# An antibody Fv against the helices and loops of UPF0201 protein COT21_03035

A negatively charged glutamate sits on a loop beside a helical patch of UPF0201 protein COT21_03035, from unclassified Candidatus Hadarchaeia. That patch and its neighbouring loops form the site for an antibody Fv. All structures and binding outcomes here come from computational prediction, not measurement.

Target, possibly one domain of the protein: MFDRWQDLKLRVEAEVRATEDKTKVEAAIKKIFPTLQLNFTDNYLVGESTDTGALDRLHQLLRLQGILDSARKVMRASRRENLIQFMLNKQVAAVSKVSFTDGESPLGPIVVAIEASDIERLIDYLAPRTREGKPIEEIRY

Starting heavy and light chains: VH: QVQLVQSGAEVKKPGSSVKVSCKASGGNFSIDTISWVRQAPGQGLEWMGGIVPYFGATNYAQKFQGRVTITADESTSTAYMELSSLRSEDTAVYYCARVPALSNHNAMDYWGRGTLVTVSS VL: DIQMTQSPSTLSASVGDRVTITCRASEGIKDYLAWYQQKPGKAPKLLIYKATSLWSGVPSRFSGSRSGTEFTLTISSLQPDDFATYYCQQGRSSPYTFGGGTKVEIK

Backbone model:
Amino acid sequence: MFDRWQDLKLRVEAEVRATEDKTKVEAAIKKIFPTLQLNFTDNYLVGESTDTGALDRLHQLLRLQGILDSARKVMRASRRENLIQFMLNKQVAAVSKVSFTDGESPLGPIVVAIEASDIERLIDYLAPRTREGKPIEEIRY
Amino acid sequence: QVQLVQSGAEVKKPGSSVKVSCKASGGNFSIDTISWVRQAPGQGLEWMGGIVPYFGATNYAQKFQGRVTITADESTSTAYMELSSLRSEDTAVYYCARVPALSNHNAMDYWGRGTLVTVSS
Amino acid sequence: DIQMTQSPSTLSASVGDRVTITCRASEGIKDYLAWYQQKPGKAPKLLIYKATSLWSGVPSRFSGSRSGTEFTLTISSLQPDDFATYYCQQGRSSPYTFGGGTKVEIK
Repeated sequence: MFDRWQDLKLRVEAEVRATEDKTKVEAAIKKIFPTLQLNFTDNYLVGESTDTGALDRLHQLLRLQGILDSARKVMRASRRENLIQFMLNKQVAAVSKVSFTDGESPLGPIVVAIEASDIERLIDYLAPRTREGKPIEEIRY
Repeated sequence: QVQLVQSGAEVKKPGSSVKVSCKASGGNFSIDTISWVRQAPGQGLEWMGGIVPYFGATNYAQKFQGRVTITADESTSTAYMELSSLRSEDTAVYYCARVPALSNHNAMDYWGRGTLVTVSS
Repeated sequence: DIQMTQSPSTLSASVGDRVTITCRASEGIKDYLAWYQQKPGKAPKLLIYKATSLWSGVPSRFSGSRSGTEFTLTISSLQPDDFATYYCQQGRSSPYTFGGGTKVEIK
């Protein structure tokens, strides 16, 4: 399998609050990033990956939920050079759904950071422009 | 449709405890937030705390920290609020209310009818 | 804790009047403000969330606005059903504090 994103860096993290069940927070993250290895330090679950397959479930969920336009808006608004950073609702992730948040949910967010040398192409891969809710152009490997 | 059904009114003596129940239906009980708000006679609304049942995550207003315990039973879709060391100032209507996880806001869209707790000697 | 200062505490008005109720947060809360209506002996009802969004089934005569840390609930033409007490609540950070309330009474 070709690795079209050889310079990809994915970081995912979420706080585990004192009253939260750590295994439930880990399970919620893995609903969106199932291949990610998570380590617990300083009250945070943190996972990193350079594997292009680590984004496969996120890619699928954005299409199944029909939220490509809002995802694209969030990702483009967050861009700083070769980096995008966005936040997902932790509670909704537990039921395998993606919902973007500004971090003000009761349990805090899942923070997702993605770095790639061609970040615009990465955004077009995850959240392409749409017409009538469907991608105008899908990037394939 | 979301409904929240609360336990009945209670009369308590100072120094005792009360446990109010809130049975939810029609929503996503496990991932929604169940919050507790009280209102003393002739007074405003006061947020006490809340729980997200699936995560076991609780949060309490500092004023009630140490006296309030909020729990949930996912098998019965029921949240509980227990307030200990009761004083006459704790006489109030106690409401449960839901904050939906999906909407990404902290507004309480559905409320129980309230449970009157009277603390008197 | 974030204090919510609500004014006026009591407001006398007639049917058909334009009514404004103000709530000021002690610090930035973005648009995480809700408005509730409460009638005697009843639970509060959500009117507006996210400062300006009308909750399902709420009449369009209700509207919310924000200017910095100041938030306003407006009833464009008061109806008999609107005589009640109104509360704001911030949803930015725990504890999610309420304003002191505004009782809207018949003049």

Numbering is sequential along each chain. Each mutant is compared with the parent sequence, the best design up to that point.

## Heavy-chain loops at the helical patch

The first mutant has phenylalanine in place of heavy Tyr54 and aspartate in place of heavy Leu102. Put simply, the pair is predicted to make the binder stick more tightly. In CDR-H2, Phe54 keeps the backbone hydrogen bond to target Lys24 and still rests against Lys24 and Ala94, so the hydroxyl appears dispensable. In CDR-H3, the leucine lay against target Val92, whereas the aspartate only grazes Asn89, Val92 and Ser99. Neither mutation can be credited alone, and both enter the parent sequence.

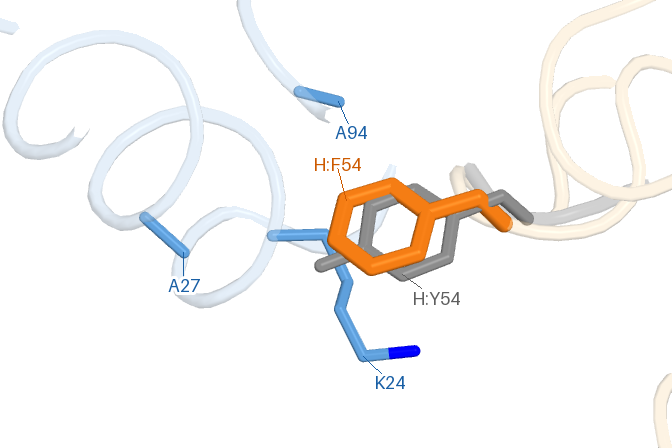
Phenylalanine in place of heavy Tyr54, with the old side chain gray, the new one orange and target Lys24, Ala27 and Ala94 blue. Each close-up shows one of several predicted models, with close polar atoms joined by dashes; the text counts only contacts that most of the models share.

With glycine in place of heavy Phe55, predicted binding falls sharply. This CDR-H2 phenylalanine nestles among target Lys24, Val25, Ala28, Lys90, Gln91, Ala94 and Leu107, while its backbone hydrogen-bonds to that of Asp21. The mutant cannot be placed reliably on the target, probably because glycine leaves this largely nonpolar pocket empty. Phe55 stays.

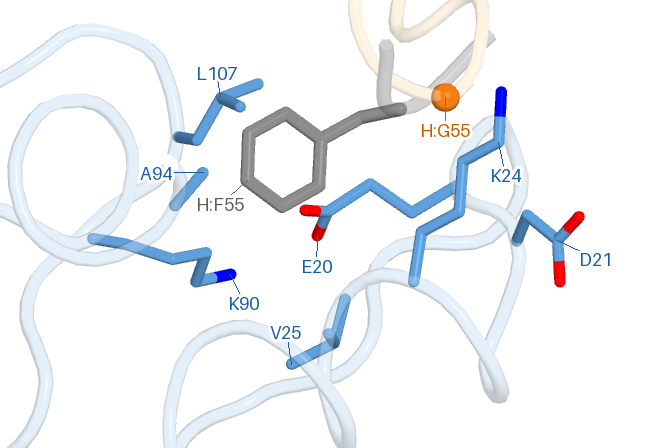
Glycine in place of heavy Phe55, with target Glu20, Asp21, Lys24, Val25, Lys90, Ala94 and Leu107.

## Light-chain loops at the acidic edge

Expected affinity with lysine in place of light Arg92 is about unchanged. Either side chain at this CDR-L3 position lies against target Glu104 and forms a salt bridge with it, consistent with both supplying a positive charge on a long, flexible arm. The parent sequence keeps arginine.

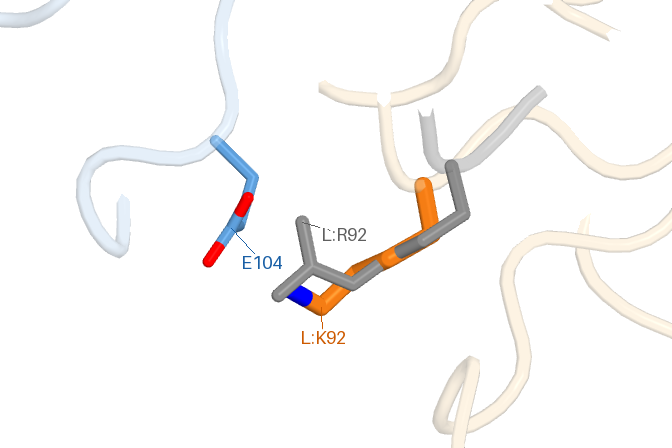
Lysine in place of light Arg92, with target Glu104.

Introducing aspartate in place of light Lys30 decreases predicted affinity. The lysine, in CDR-L1, also forms a salt bridge with target Glu104, whereas the aspartate makes no lasting contact. A short, negative side chain is presumably a poor match for this acidic loop, and Lys30 is retained.

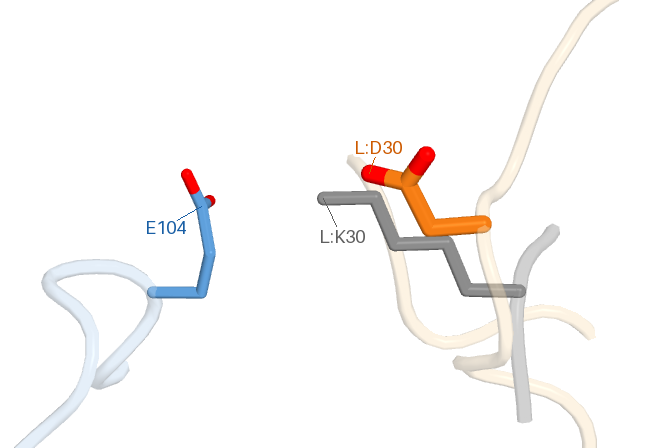
Aspartate in place of light Lys30, with target Glu104.

Serine in place of light Gly91 makes the modelled binder hold the target more tightly. Neither residue at this CDR-L3 position makes steady contact with the target, and heavy Asn104 loses a hydrogen bond to target Thr101, so the contacts do not explain the gain. Serine may restrict the loop's flexibility, but that is conjecture. Ser91 joins the parent sequence.

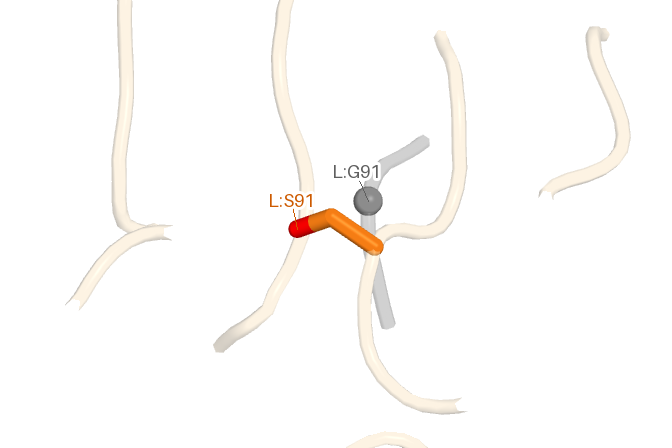
Serine in place of light Gly91, with no target residue near enough to draw.

With tryptophan in place of light Tyr96, computed binding stays roughly level. The CDR-L3 tyrosine only brushes target Pro106, and the tryptophan has no persistent contact, suggesting that this position contributes little directly. The mutation is not carried forward.

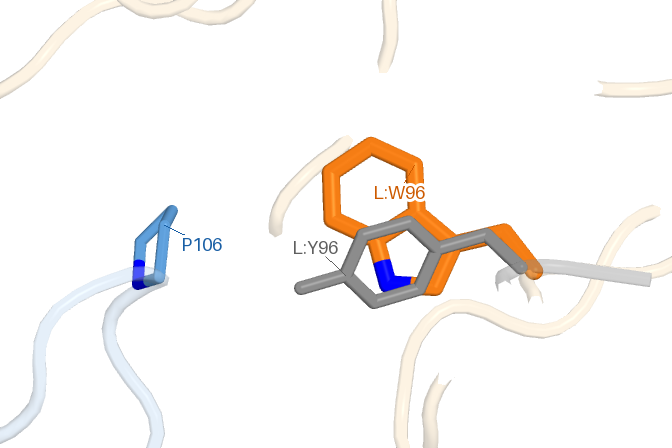
Tryptophan in place of light Tyr96, with target Pro106.

Predicted affinity with glutamate in place of light Tyr32 is reduced. The CDR-L1 tyrosine hydrogen-bonds to target Asp102 and leans on Glu104. Glutamate gives up both interactions and brings a negative charge close to Glu104, while light Arg92 loses its packing against that residue. Charge repulsion probably adds to the cost of the missing contacts, and Tyr32 remains.

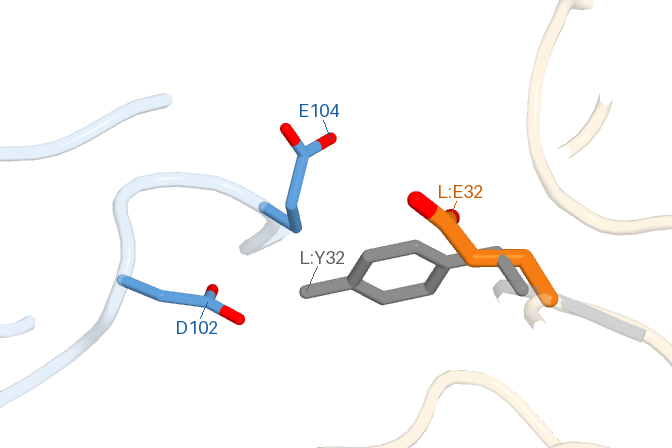
Glutamate in place of light Tyr32, with target Asp102 and Glu104.

## The heavy-chain pocket and its rim

Introducing serine in place of heavy Thr33 leaves expected affinity essentially unchanged. The CDR-H1 threonine makes only glancing contact with target Gln91 and Pro106, and serine keeps just the touch on Gln91. The lost methyl group seems to matter little, and the parent sequence is unaltered.

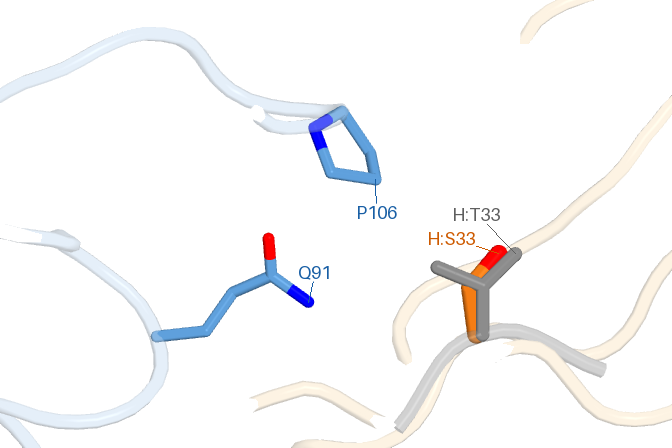
Serine in place of heavy Thr33, with target Gln91 and Pro106.

Isoleucine in place of heavy Asp102 is predicted to make the binder stick far less tightly. The aspartate skims target Asn89 and Val92, and the isoleucine skims only Val92, a difference too small to explain the drop. Together with the earlier replacement of leucine, this suggests that a hydrophobic side chain is no advantage here, despite the nearby valine. Heavy Asp102 stays.

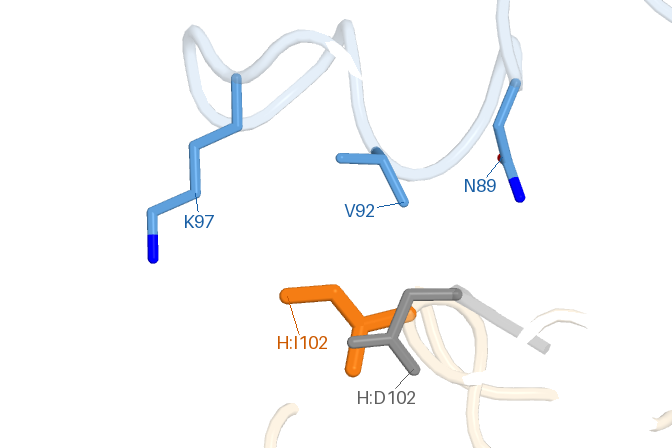
Isoleucine in place of heavy Asp102, with target Asn89, Val92 and Lys97.

With tryptophan in place of heavy Phe55 and phenylalanine in place of heavy Asn106, modelled binding falls steeply. In the parent sequence, Phe55 fills the pocket, while Asn106 in CDR-H3 hydrogen-bonds to the backbone of target Glu104 and sits against Pro106. The mutant yields no trustworthy binding arrangement. Tryptophan may be too large for the pocket, and a phenylalanine side chain cannot make the asparagine's hydrogen bond, but the two effects cannot be separated. Neither mutation is kept.

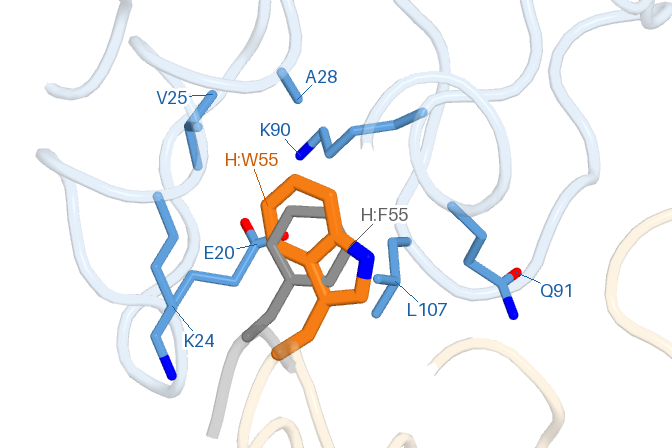
Tryptophan in place of heavy Phe55, with target Glu20, Lys24, Val25, Ala28, Lys90, Gln91 and Leu107.

## The flanking loops of both chains

Lysine in place of light Arg92 is tried again, now beside light Ser91, and predicted affinity is improved. The salt bridge and packing with target Glu104 persist, so the contacts offer no explanation. Because the same mutation was neutral earlier, the gain may depend on the neighbouring serine or reflect variation between predictions. Lys92 enters the parent sequence.

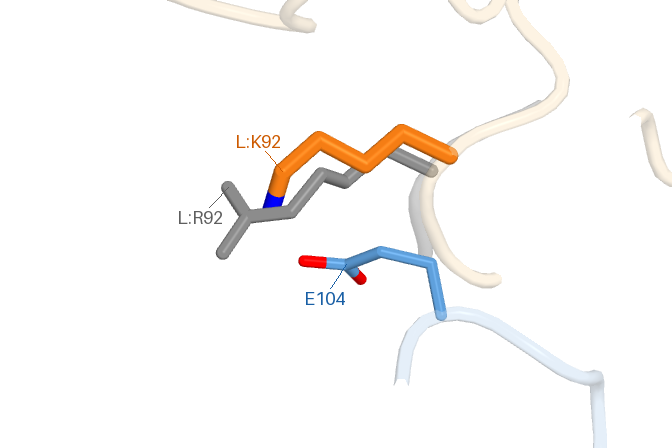
Lysine in place of light Arg92, with target Glu104.

Introducing phenylalanine in place of both heavy Asn28 and heavy Ile31 greatly decreases computed affinity. In CDR-H1, Asn28 only grazes target Val95, while Ile31 fits against Gln91 and Val95 and makes a backbone hydrogen bond to Gln91. The mutant's position on the target is uncertain. The rings may crowd the helix, although neither can be blamed individually, and both original residues stay.

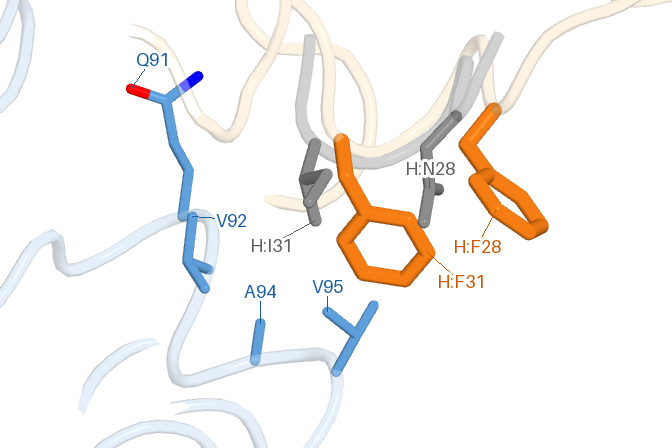
Phenylalanine in place of heavy Ile31 and Asn28, with target Gln91, Val92, Ala94 and Val95.

Leucine in place of heavy Gly56, combined with serine in place of heavy Asp102, is expected to make the binder stick much less tightly. The CDR-H2 glycine just reaches target Thr19, whereas leucine presses against Asp21. Serine keeps a faint contact with target Val92 but loses that with Asn89. Leucine might distort the loop carrying Phe55, or the aspartate's charge might be missed, and this mutant cannot distinguish the two. The parent sequence stands.

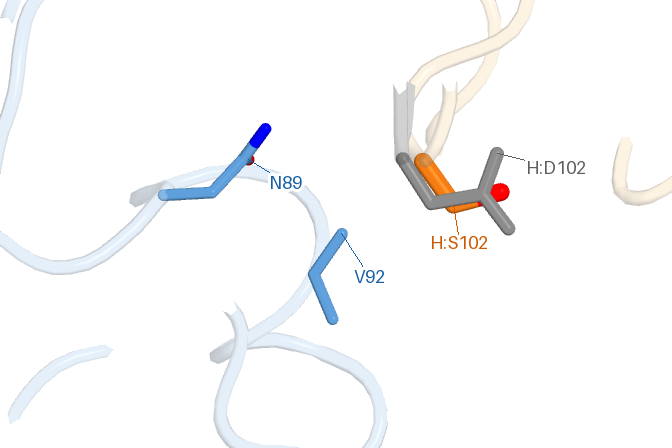
Serine in place of heavy Asp102, with target Asn89 and Val92.

With phenylalanine in place of light Tyr32, predicted binding falls. The ring still lies against target Glu104, but the hydrogen bond and packing with target Asp102 disappear. Both replacements tried here lose that bond, which suggests that the tyrosine hydroxyl matters. Tyr32 is kept.

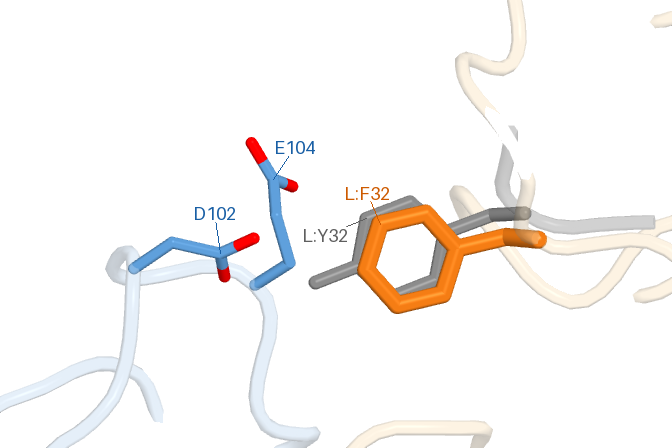
Phenylalanine in place of light Tyr32, with target Asp102 and Glu104.

## The whole interface

The best design carries heavy Phe54 and Asp102 with light Ser91 and Lys92. It is predicted to bind far better than the starting design, and its interface is modelled with confidence.

Final heavy and light chains: VH: QVQLVQSGAEVKKPGSSVKVSCKASGGNFSIDTISWVRQAPGQGLEWMGGIVPFFGATNYAQKFQGRVTITADESTSTAYMELSSLRSEDTAVYYCARVPADSNHNAMDYWGRGTLVTVSS VL: DIQMTQSPSTLSASVGDRVTITCRASEGIKDYLAWYQQKPGKAPKLLIYKATSLWSGVPSRFSGSRSGTEFTLTISSLQPDDFATYYCQQSKSSPYTFGGGTKVEIK

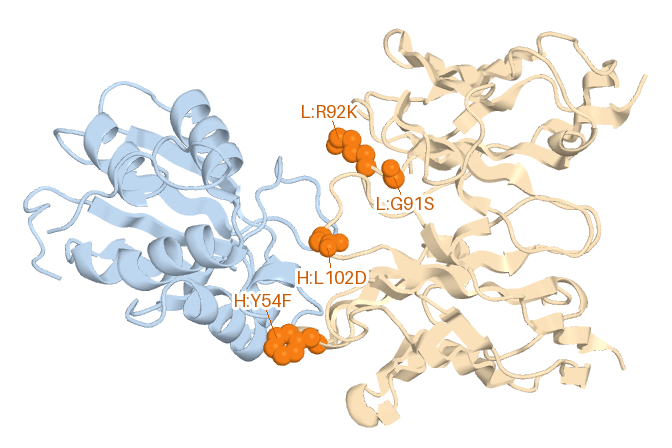
The final complex, with the target pale blue, the binder pale orange and side chains that differ from the start as orange spheres.

At the helical patch, the predictions favor phenylalanine at heavy 55, filling the pocket lined by target Val25, Ala28, Ala94 and Leu107. Heavy Phe54, Val52 and Ile31 supply nonpolar packing around it. Heavy Asn106 provides a hydrogen bond to the target's Glu104 backbone, and heavy 102 does best with aspartate, for reasons the contacts leave unclear.

At the acidic edge, the predictions favor positive side chains at light 30 and 92, paired with target Glu104, and a tyrosine at light 32 whose hydroxyl reaches target Asp102. Serine is preferred to glycine at light 91, apparently indirectly.

They disfavor emptying the pocket, placing negative charge at light 30 or 32, removing the light Tyr32 hydroxyl and putting isoleucine at heavy 102. Added bulk at heavy 28, 31, 55, 56 and 106 also warrants caution, although it was tested only in double mutants.